Designing an antibody Fv against the KH-like domain of Der

Our target is the KH-like domain of the GTPase Der from Stenotrophomonas maltophilia.

Target sequence: KTFTTSEVNKALEVAYETNPPPTIRGHVSKLRYVHPAGANPPTFIVHGTRLKELQESYKRYLENFFRKRFKLIGTPVSFIFREGT

Starting antibody, numbered sequentially along each chain: VH: QVQLVQSGAEVKKPGASVKVSCKASGYTKYNYDIHWVRQAPGQGLEWMGYIDMYDDDTKYAQNFQDRVTMTRDTSISTAYMELSRLRSDDTAVYYCARSRFNTGMGTFAYWGQGTTVTVSS VL: DIVMSQSPSSLSASVGDRVTITCKSSQSLSDSEMDMSFLAWYQQKPGKSPKLLIYWADELQSGVPDRFSGSGSGTDFTLTISSLQPEDFATYYCQQDYDGITFGQGTKLEIK

Folding the sequences together gives this model.
């Protein structure tokens, strides 16, 4: 149950292109990249800008997308969002 | 399919300004950044900066910070790059570009056709 | 700024040759916890816009022939053309987007 950084970034790209984050007060959250950070539970760290403004519904969308894409149904997954400089 | 179409060639005198346009067509989400990259004759590629097509945020390369202005008009999906106080060594082909992924980072899968700017007395 | 250095500056090769071009960055192009580097390779023919070949150091862009491959990590990167074709004679650039955006100076690949 290990993931390469390349495959998780491709998943993030597909998720973003399918359903981009909504605009909040004239600003757009940008999801730059993601990498795996742990396996028990599977943990993904997303880097980008304006990530504290992401709606909880969008965070759940990403979780569900990754769970389905990587066949992790029934497995708790964890996302951590880090804002870059 | 994304296409970037740039304005035509320009001939300018030293001290003038030039404004190059870059129209995005085929797919016009406002979440894209448009980058500008130039290439002097026989030389390599030099990144100049970008503009966020949604919120107007810009970042300029240090070498251009005091002379370049990047703007956009979202109603026609067009970005602009203006370079002032032109010198003969600003003679180059100016490209707009967009990344393969629609964030502010530059892995450029889509390029305009280039705009030749010639600066001569 | 991150400085990108390519070698060689130019080379001559024949159709069918295996060609390697190297690119070195002045600092690492990845965070310590990642197995991916923010390094791209472009091909440019005279009078044409650059064409993306490789991104993330080793990922082949859609539509690019699989005779092109990228490798490397940290600060040292290589573009390989496994069997050179007539259409591959061009100038090649590496480019980082880890911190800002900078390009290598280019490598001109000429027919021998």
């Amino acid at each position: 149950k290990t993931f390469t950084t390349s495959e998780v970034n491709k998943a993030l790209e597909v998720a973003y292109e399918t359903n981009p984050p909504p605009t909040i007060r004239g600003h757009v959250s940008k999801l730059r990249y993601v990498h795996p950070a742990g396996a028990n539970p599977p943990t993904f760290i997303v880097h980008g800008t304006r990530l504290k403004e992401l709606q909880e519904s969008y965070k759940r969308y990403l979780e569900n997308f990754f769970r389905k894409r990587f066949k992790l149904i029934g497995t708790p997954v964890s996302f951590i969002f880090r804002e870059g400089t | 399919q994304v296409q970037l179409v740039q304005s035509g060639a320009e001939v300018k005198k030293p001290g003038a300004s030039v404004k190059v346009s870059c129209k995005a067509s085929g797919y016009t989400k406002y979440n894209y950044d448009i980058h500008w990259v130039r290439q002097a004759p026989g030389q390599g590629l030099e990144w100049m900066g970008y503009i966020d097509m949604y919120d107007d945020d810009t970042k300029y390369a240090q070498n251009f910070q005091d002379r370049v202005t990047m703007t956009r008009d979202t109603s026609i999906s067009t970005a602009y790059m203006e370079l002032s106080r032109l010198r003969s060594d600003d003679t180059a082909v100016y490209y707009c570009a967009r990344s393969r992924f629609n964030t502010g980072m530059g892995t450029f899968a889509y390029w305009g056709q280039g705009t030749t700017v010639t600066v001569s007395s | 700024d991150i400085v990108m250095s390519q070698s060689p500056s130019s080379l001559s090769a024949s159709v069918g040759d295996r060609v390697t071009i190297t690119c070195k960055s002045s600092q690492s192009l990845s965070d310590s916890e990642m197995d991916m580097s923010f390094l791209a390779w472009y091909q440019q023919k005279p009078g044409k816009s650059p064409k993306l070949l490789i991104y993330w150091a080793d990922e082949l862009q859609s539509g690019v022939p699989d005779r092109f491959s990228g490798s490397g990590s940290g600060t040292d990167f290589t573009l390989t053309i496994s069997s050179l074709q007539p259409e591959d004679f061009a100038t090649y650039y590496c480019q980082q987007d880890y911190d800002g955006i900078t390009f290598g100076q280019g490598t001109k690949l000429e027919i021998k």

Every structure and change in binding we discuss is computed rather than measured.

Our first trial is heavy N102D + light W56Q, and the model suggests it leaves affinity far lower than before. In the starting design, heavy Asn102 in CDR-H3 rests against target Tyr16, and light Trp56 in CDR-L2 lies across Ser6, Asn9 and Glu13 of a target helix. The variant cannot be placed reliably, so we cannot tell whether the added charge or the missing ring matters more. The start remains our working design.

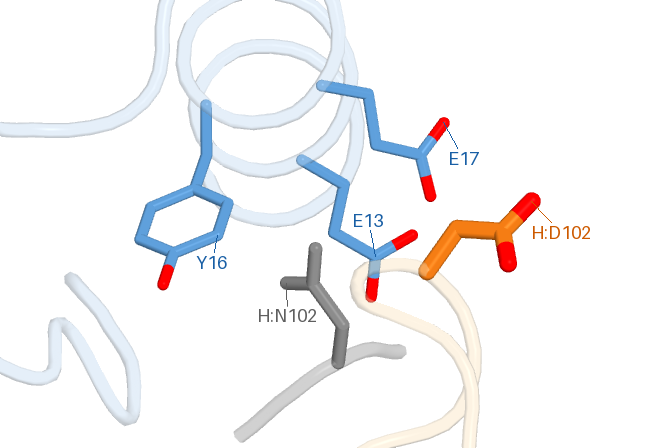
Heavy N102D is laid onto the earlier pose near target Glu13, Tyr16 and Glu17, with the old side chain gray, the new one orange and target residues blue. Throughout, dashed lines are the polar contacts of just the one model drawn; the text follows the consensus of the predictions, so the two can differ.

Next we evaluate light D35N + light F38L, which neither helps nor hurts predicted binding. In CDR-L1, Asp35 hydrogen-bonds to target Thr5, whereas asparagine only grazes it. Light Leu38 takes over the phenylalanine's contact with target Tyr33. A salt bridge appears between heavy Asp57 and target Arg50, perhaps offsetting the lost bonds. We keep neither mutation.

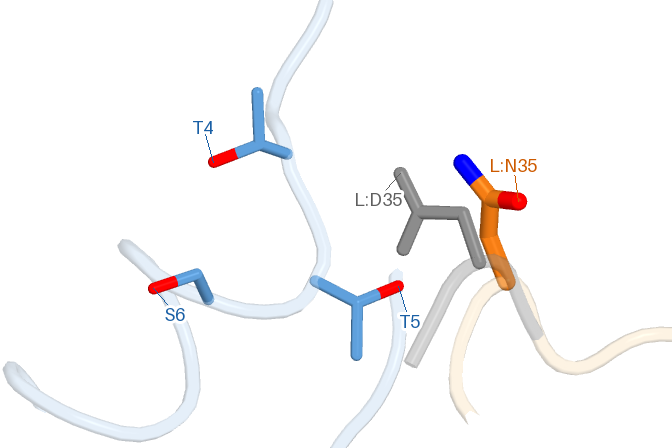
Light D35N is shown with target Thr4, Thr5 and Ser6.

Heavy D33G + light F38T is predicted to make the antibody bind worse. Glycine removes the CDR-H1 carboxylate that pairs with target Lys30, and threonine removes the ring against target Tyr33. Either loss could matter, but there is no dependable pose to inspect.

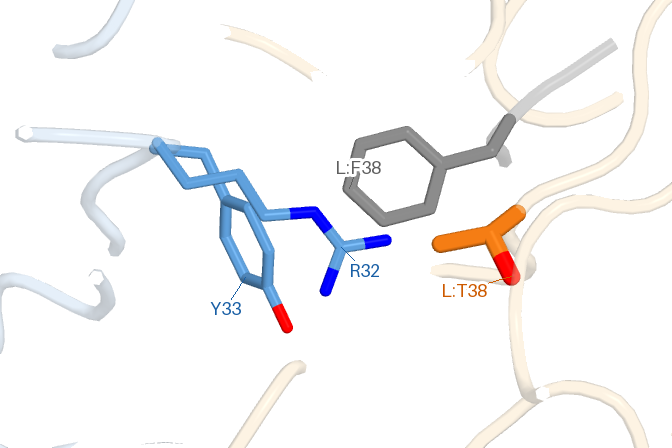
Light F38T is shown with target Arg32 and Tyr33.

In the modelled complex, heavy D55T + light D35S is an affinity-reducing change. Heavy Asp55 in CDR-H2 only brushes target Gly26, His27 and Arg50, while light Asp35 bonds to target Thr5. Serine may be too short to stand in there, though the variant's placement is uncertain and the mutations come together.

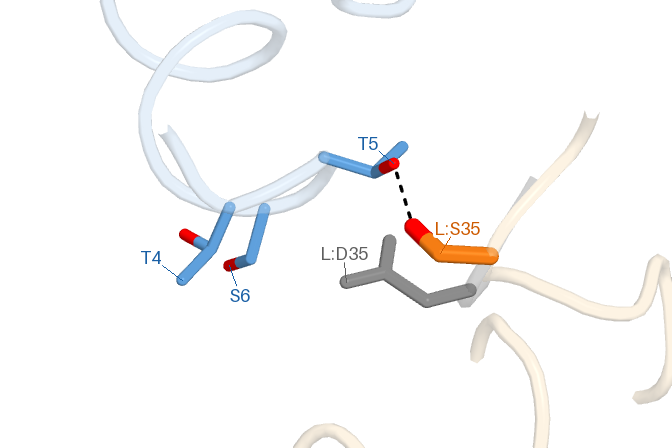
Light D35S is shown with target Thr4, Thr5 and Ser6.

With heavy N31M, the predicted complex is likely no tighter or looser than with the working design. Methionine in CDR-H1 keeps the asparagine's contact with target Val28 and also reaches target Lys30, while heavy Thr103 meets target Tyr16. Extra contact brings no evident benefit here, so we leave it behind.

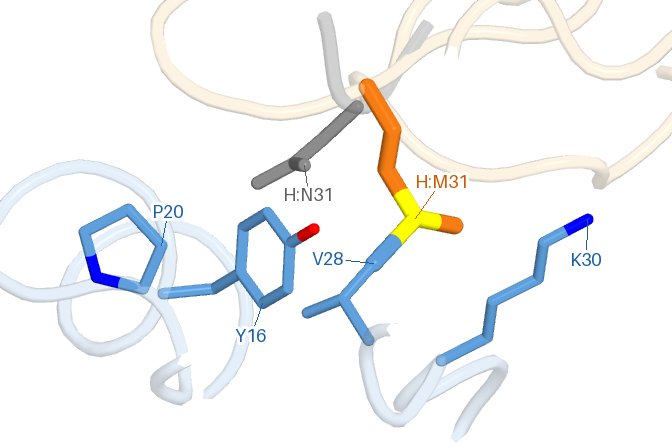
Heavy N31M is shown with target Tyr16, Pro20, Val28 and Lys30.

After heavy N31S + heavy D33E, the antibody is expected to gain affinity. Heavy Ser31 still sits against target Val28. Where heavy Asp33 pairs with target Lys30 alone, glutamate bridges to target Arg32 as well. Its extra methylene plausibly gives it the reach to span this basic patch, although serine may contribute too. This variant becomes the working design.

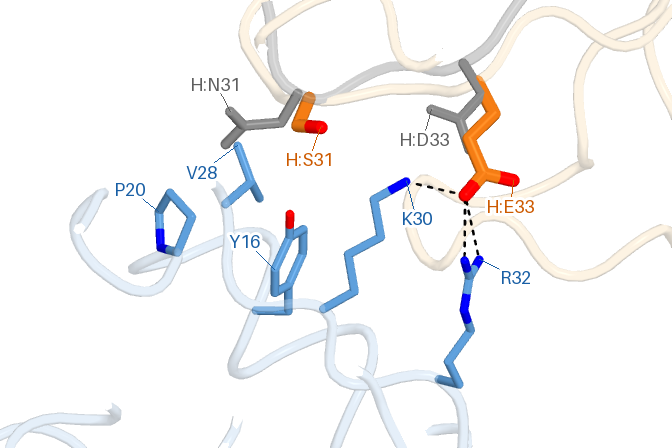
Heavy N31S + heavy D33E is shown with target Tyr16, Pro20, Val28, Lys30 and Arg32.

The model suggests that heavy G104P + light E59T leaves affinity far lower. In CDR-L2, Glu59 hydrogen-bonds to target Ser6 and pairs with target Lys10, while threonine scarcely reaches that serine. Heavy Gly104 only skims target Arg32. Proline there contacts target Tyr33, but neighbouring heavy Thr103 loses its backbone hydrogen bond to target Arg32. Both a lost charge pair and a constrained loop may be costly.

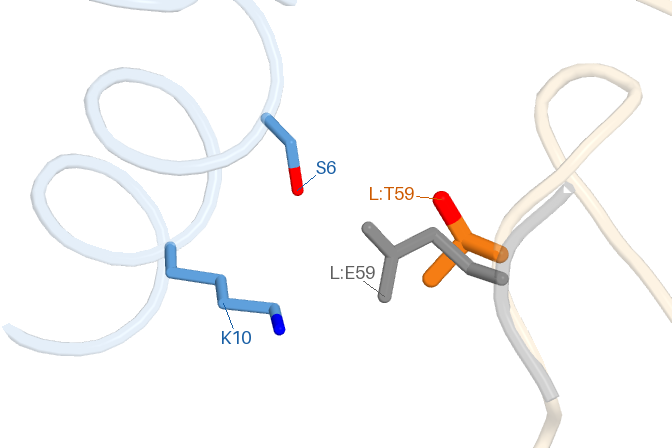
Light E59T is shown with target Ser6 and Lys10.

We then evaluate heavy Y50R + light E59R, which badly hurts predicted binding. Heavy Tyr50 in CDR-H2 lies at the edge of target Arg32, and light Glu59 pairs with target Lys10. Each mutation would therefore put positive charge near positive charge. Repulsion is a reasonable inference, though no trustworthy pose emerges.

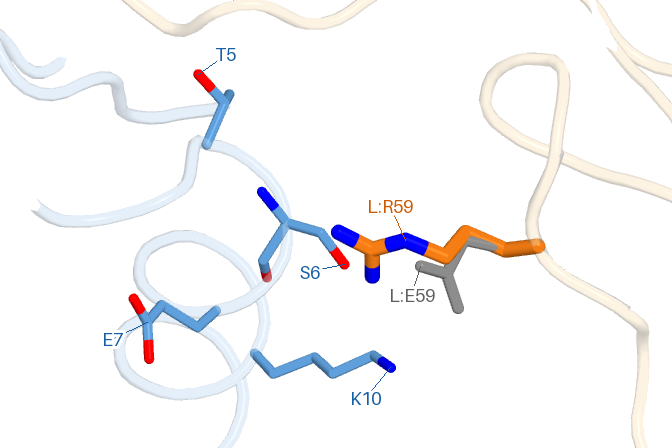
Light E59R is laid onto the earlier pose near target Thr5, Ser6, Glu7 and Lys10.

Heavy E33S + light W56L is predicted to make the antibody bind far worse. Serine cannot reproduce the glutamate's salt bridges to target Lys30 and Arg32, and leucine offers less surface than tryptophan to target Ser6, Asn9 and Lys10. The new contacts are unresolved, and we cannot apportion the loss.

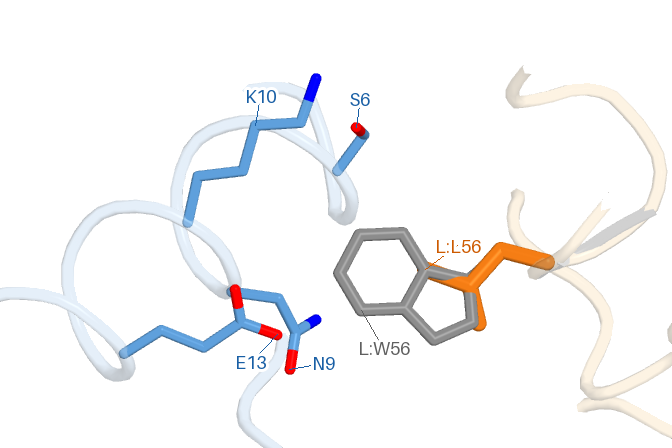
Light W56L is laid onto the earlier pose near target Ser6, Asn9, Lys10 and Glu13.

In the modelled complex, heavy R100H is a strongly affinity-reducing change. Arg100 in CDR-H3 forms a salt bridge with target Glu13, and histidine is shorter and mostly uncharged at neutral pH. The variant has no reliable pose, but this mutation stands alone, so the position probably needs a long, positive side chain.

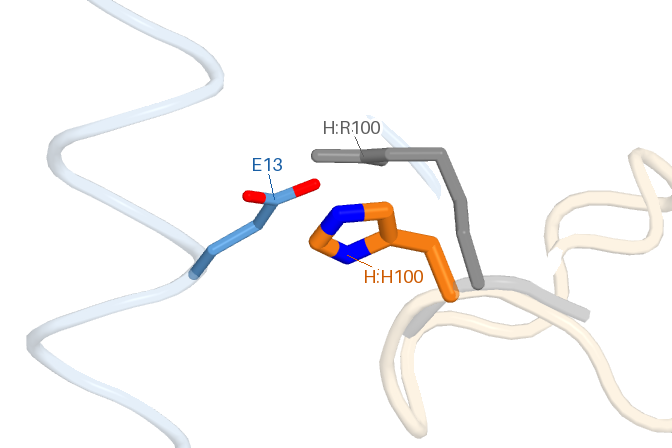
Heavy R100H is shown with target Glu13.

With heavy Y30G + heavy Y54L, the predicted complex is likely tighter. Heavy Tyr30 bonds to the backbone of target Glu17 and leans on target Pro20, and glycine gives up nearly all of that. Yet its neighbours gain hydrogen bonds, heavy Lys29 to the backbone of target Thr18 and heavy Ser31 to target Tyr16. Glycine may let CDR-H1 settle differently. In CDR-H2, Leu54 keeps the tyrosine's contacts with target Thr23 and Val28. Either mutation could be responsible, and we carry both forward.

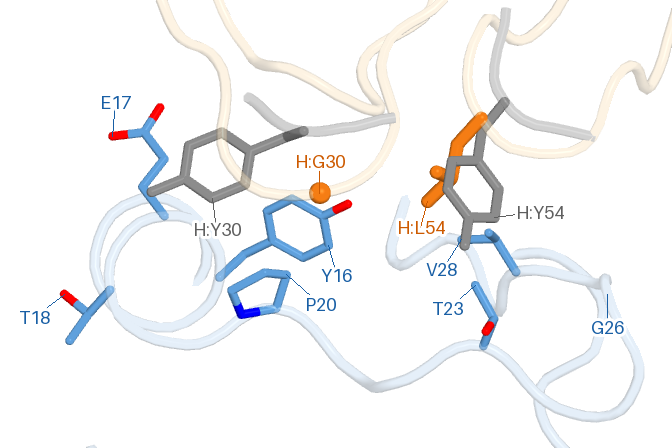
Heavy Y30G + heavy Y54L is shown with target residues including Tyr16, Glu17, Thr18, Pro20, Thr23 and Val28.

After heavy F101Y, we expect about the same affinity as the working design. Both rings lie against target Glu13 and Tyr16. Tyrosine adds a hydrogen bond to the backbone of target Leu31, but heavy Ser31 loses a bond to target Tyr16, possibly an even trade. Phenylalanine stays.

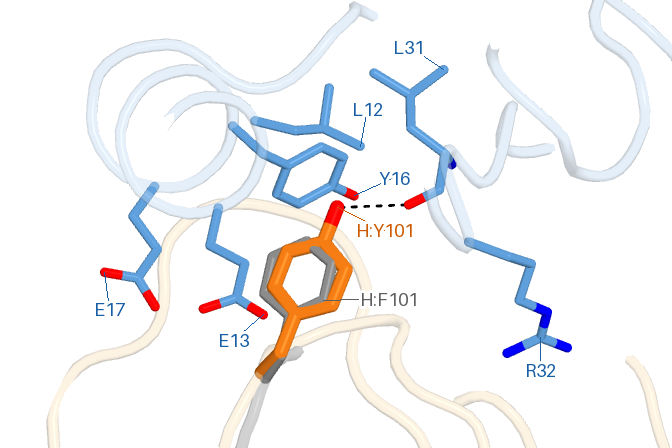
Heavy F101Y is shown with target residues including Glu13, Tyr16 and Leu31.

The model suggests that light D35L leaves affinity lower. Aspartate contacts target Thr4 and hydrogen-bonds to target Thr5, which leucine hardly touches. Heavy Ser31 and Tyr50 also lose hydrogen bonds. Asparagine gives up the local bonds too, with no net penalty in its paired trial, so leucine's hydrophobicity at this polar spot may be part of the cost.

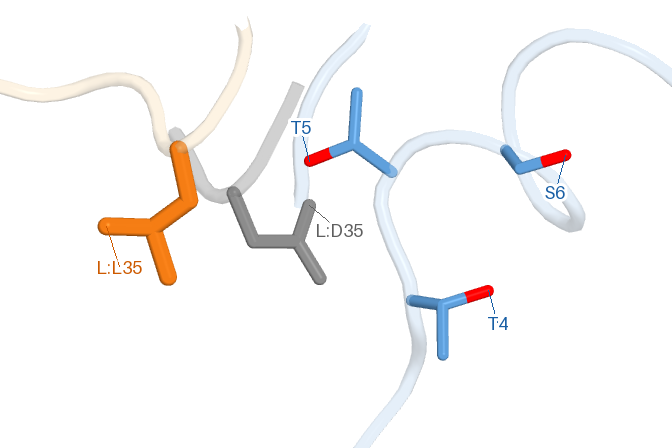
Light D35L is shown with target Thr4, Thr5 and Ser6.

Now we evaluate heavy S31D + heavy Y50E, which greatly hurts predicted binding. Heavy Asp31 gains a salt bridge to target Lys30 but gives up the serine's hydrogen bonds to target Tyr16. Heavy Tyr50 bonds to target Arg32 in the working design, whereas glutamate finds no lasting partner, and other CDR-H2 contacts fall away. Simply adding acids near a basic patch is apparently not enough.

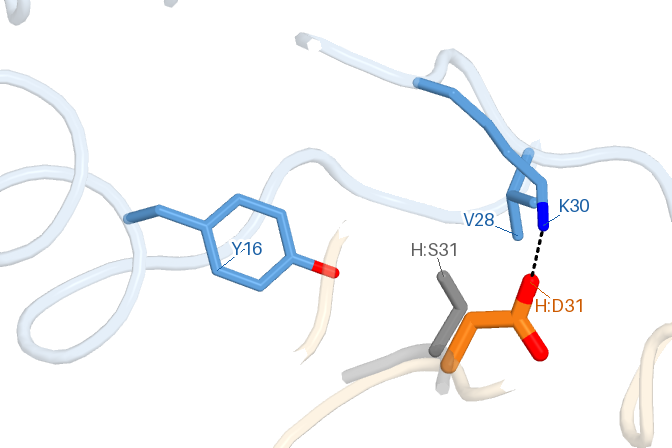
Heavy S31D is shown with target Tyr16, Val28 and Lys30.

Heavy F101S is predicted to make the antibody bind better. Serine keeps the contact with target Glu13 and loses that with target Tyr16. Some other heavy-chain contacts go too, but heavy Gly104 gains a backbone hydrogen bond to target Arg32, and light Asp31 now touches and bonds to target Tyr33. Removing the ring may let the surrounding loops fit the target's strand more closely. Serine joins the working design.

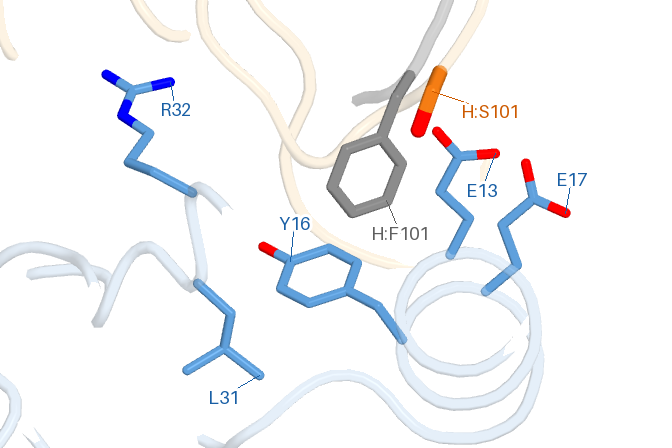
Heavy F101S is shown with target Glu13, Tyr16, Glu17, Leu31 and Arg32.

In the modelled complex, heavy S31L + light W56T sharply reduces affinity. Leucine replaces the serine's hydrogen bond to target Tyr16 with simple packing, and heavy Lys29 loses its hold on target Thr18 and Pro20. Light Trp56 covers target Ser6, Asn9, Lys10 and Glu13, while threonine makes no persistent contact. Uncovering that helix is a plausible cause, though not an isolated one.

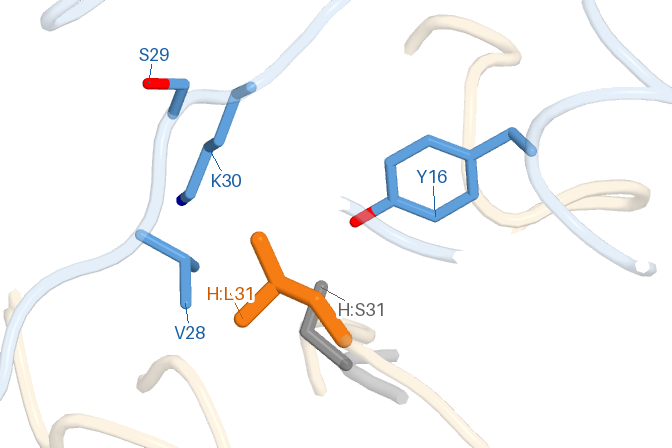
Heavy S31L is shown with target Tyr16, Val28, Ser29 and Lys30.

With heavy K29E + heavy S101T, the predicted complex is likely looser. Lysine bonds to the backbone of target Thr18 and rests on target Pro20. Glutamate, which cannot donate such a bond, holds neither. Threonine touches target Glu13 as serine does, but light Asp31 loses its packing against target Tyr33, so both mutations may play a part.

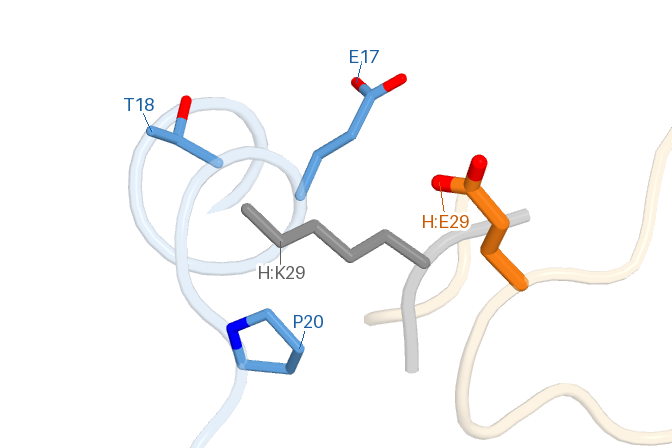
Heavy K29E is shown with target Glu17, Thr18 and Pro20.

After heavy E33G + light F38L, the antibody is expected to lose affinity. Glycine abandons the salt bridges to target Lys30 and Arg32, and heavy Tyr50, Gly104 and Met105 also lose contacts with that arginine. Light Leu38 still meets target Tyr33 and is tolerated in an earlier pair, which points toward the glycine without proving it.

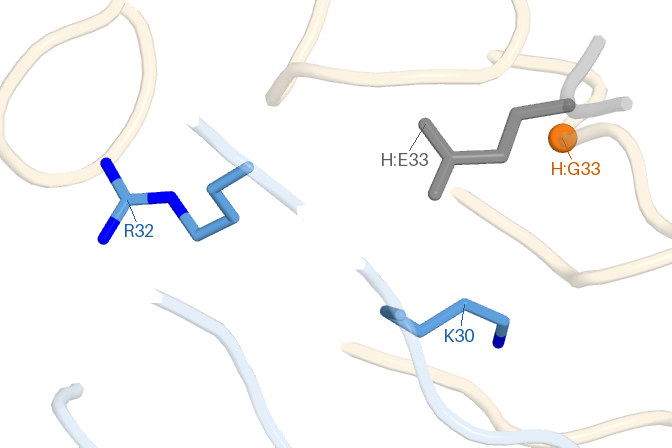
Heavy E33G is shown with target Lys30 and Arg32.

The best design overall carries heavy Y30G + N31S + D33E + Y54L + F101S with an unchanged light chain. It is predicted to bind far better than the start, and its interface is modelled with confidence.

Final sequence: VH: QVQLVQSGAEVKKPGASVKVSCKASGYTKGSYEIHWVRQAPGQGLEWMGYIDMLDDDTKYAQNFQDRVTMTRDTSISTAYMELSRLRSDDTAVYYCARSRSNTGMGTFAYWGQGTTVTVSS VL: DIVMSQSPSSLSASVGDRVTITCKSSQSLSDSEMDMSFLAWYQQKPGKSPKLLIYWADELQSGVPDRFSGSGSGTDFTLTISSLQPEDFATYYCQQDYDGITFGQGTKLEIK

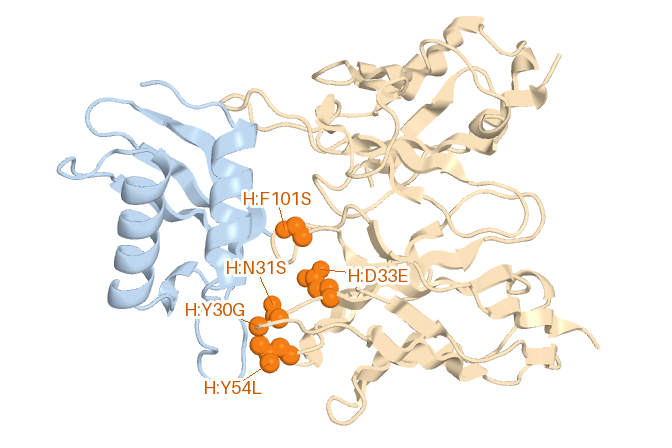
The whole final complex is shown with the target pale blue, the binder pale orange and side chains that differ from the start as orange spheres.

So what does this target want? The predictions favor well-placed charges: glutamate at heavy 33 to span target Lys30 and Arg32, arginine at heavy 100 for target Glu13, and glutamate at light 59 for target Ser6 and Lys10. They also favor a broad aromatic at light 56 over the helix, a polar side chain of aspartate's size at light 35, and hydrogen-bond donors at heavy 29, 31 and 50. Much of this evidence comes from paired mutations.

Small residues suit heavy 101 and perhaps heavy 30, while leucine seems sufficient at heavy 54 against target Thr23 and Val28. The predictions argue against removing or reversing those key charges or shrinking light Trp56, and, more tentatively, against proline at heavy 104 or extra acids at heavy 29, 31, 50 and 102.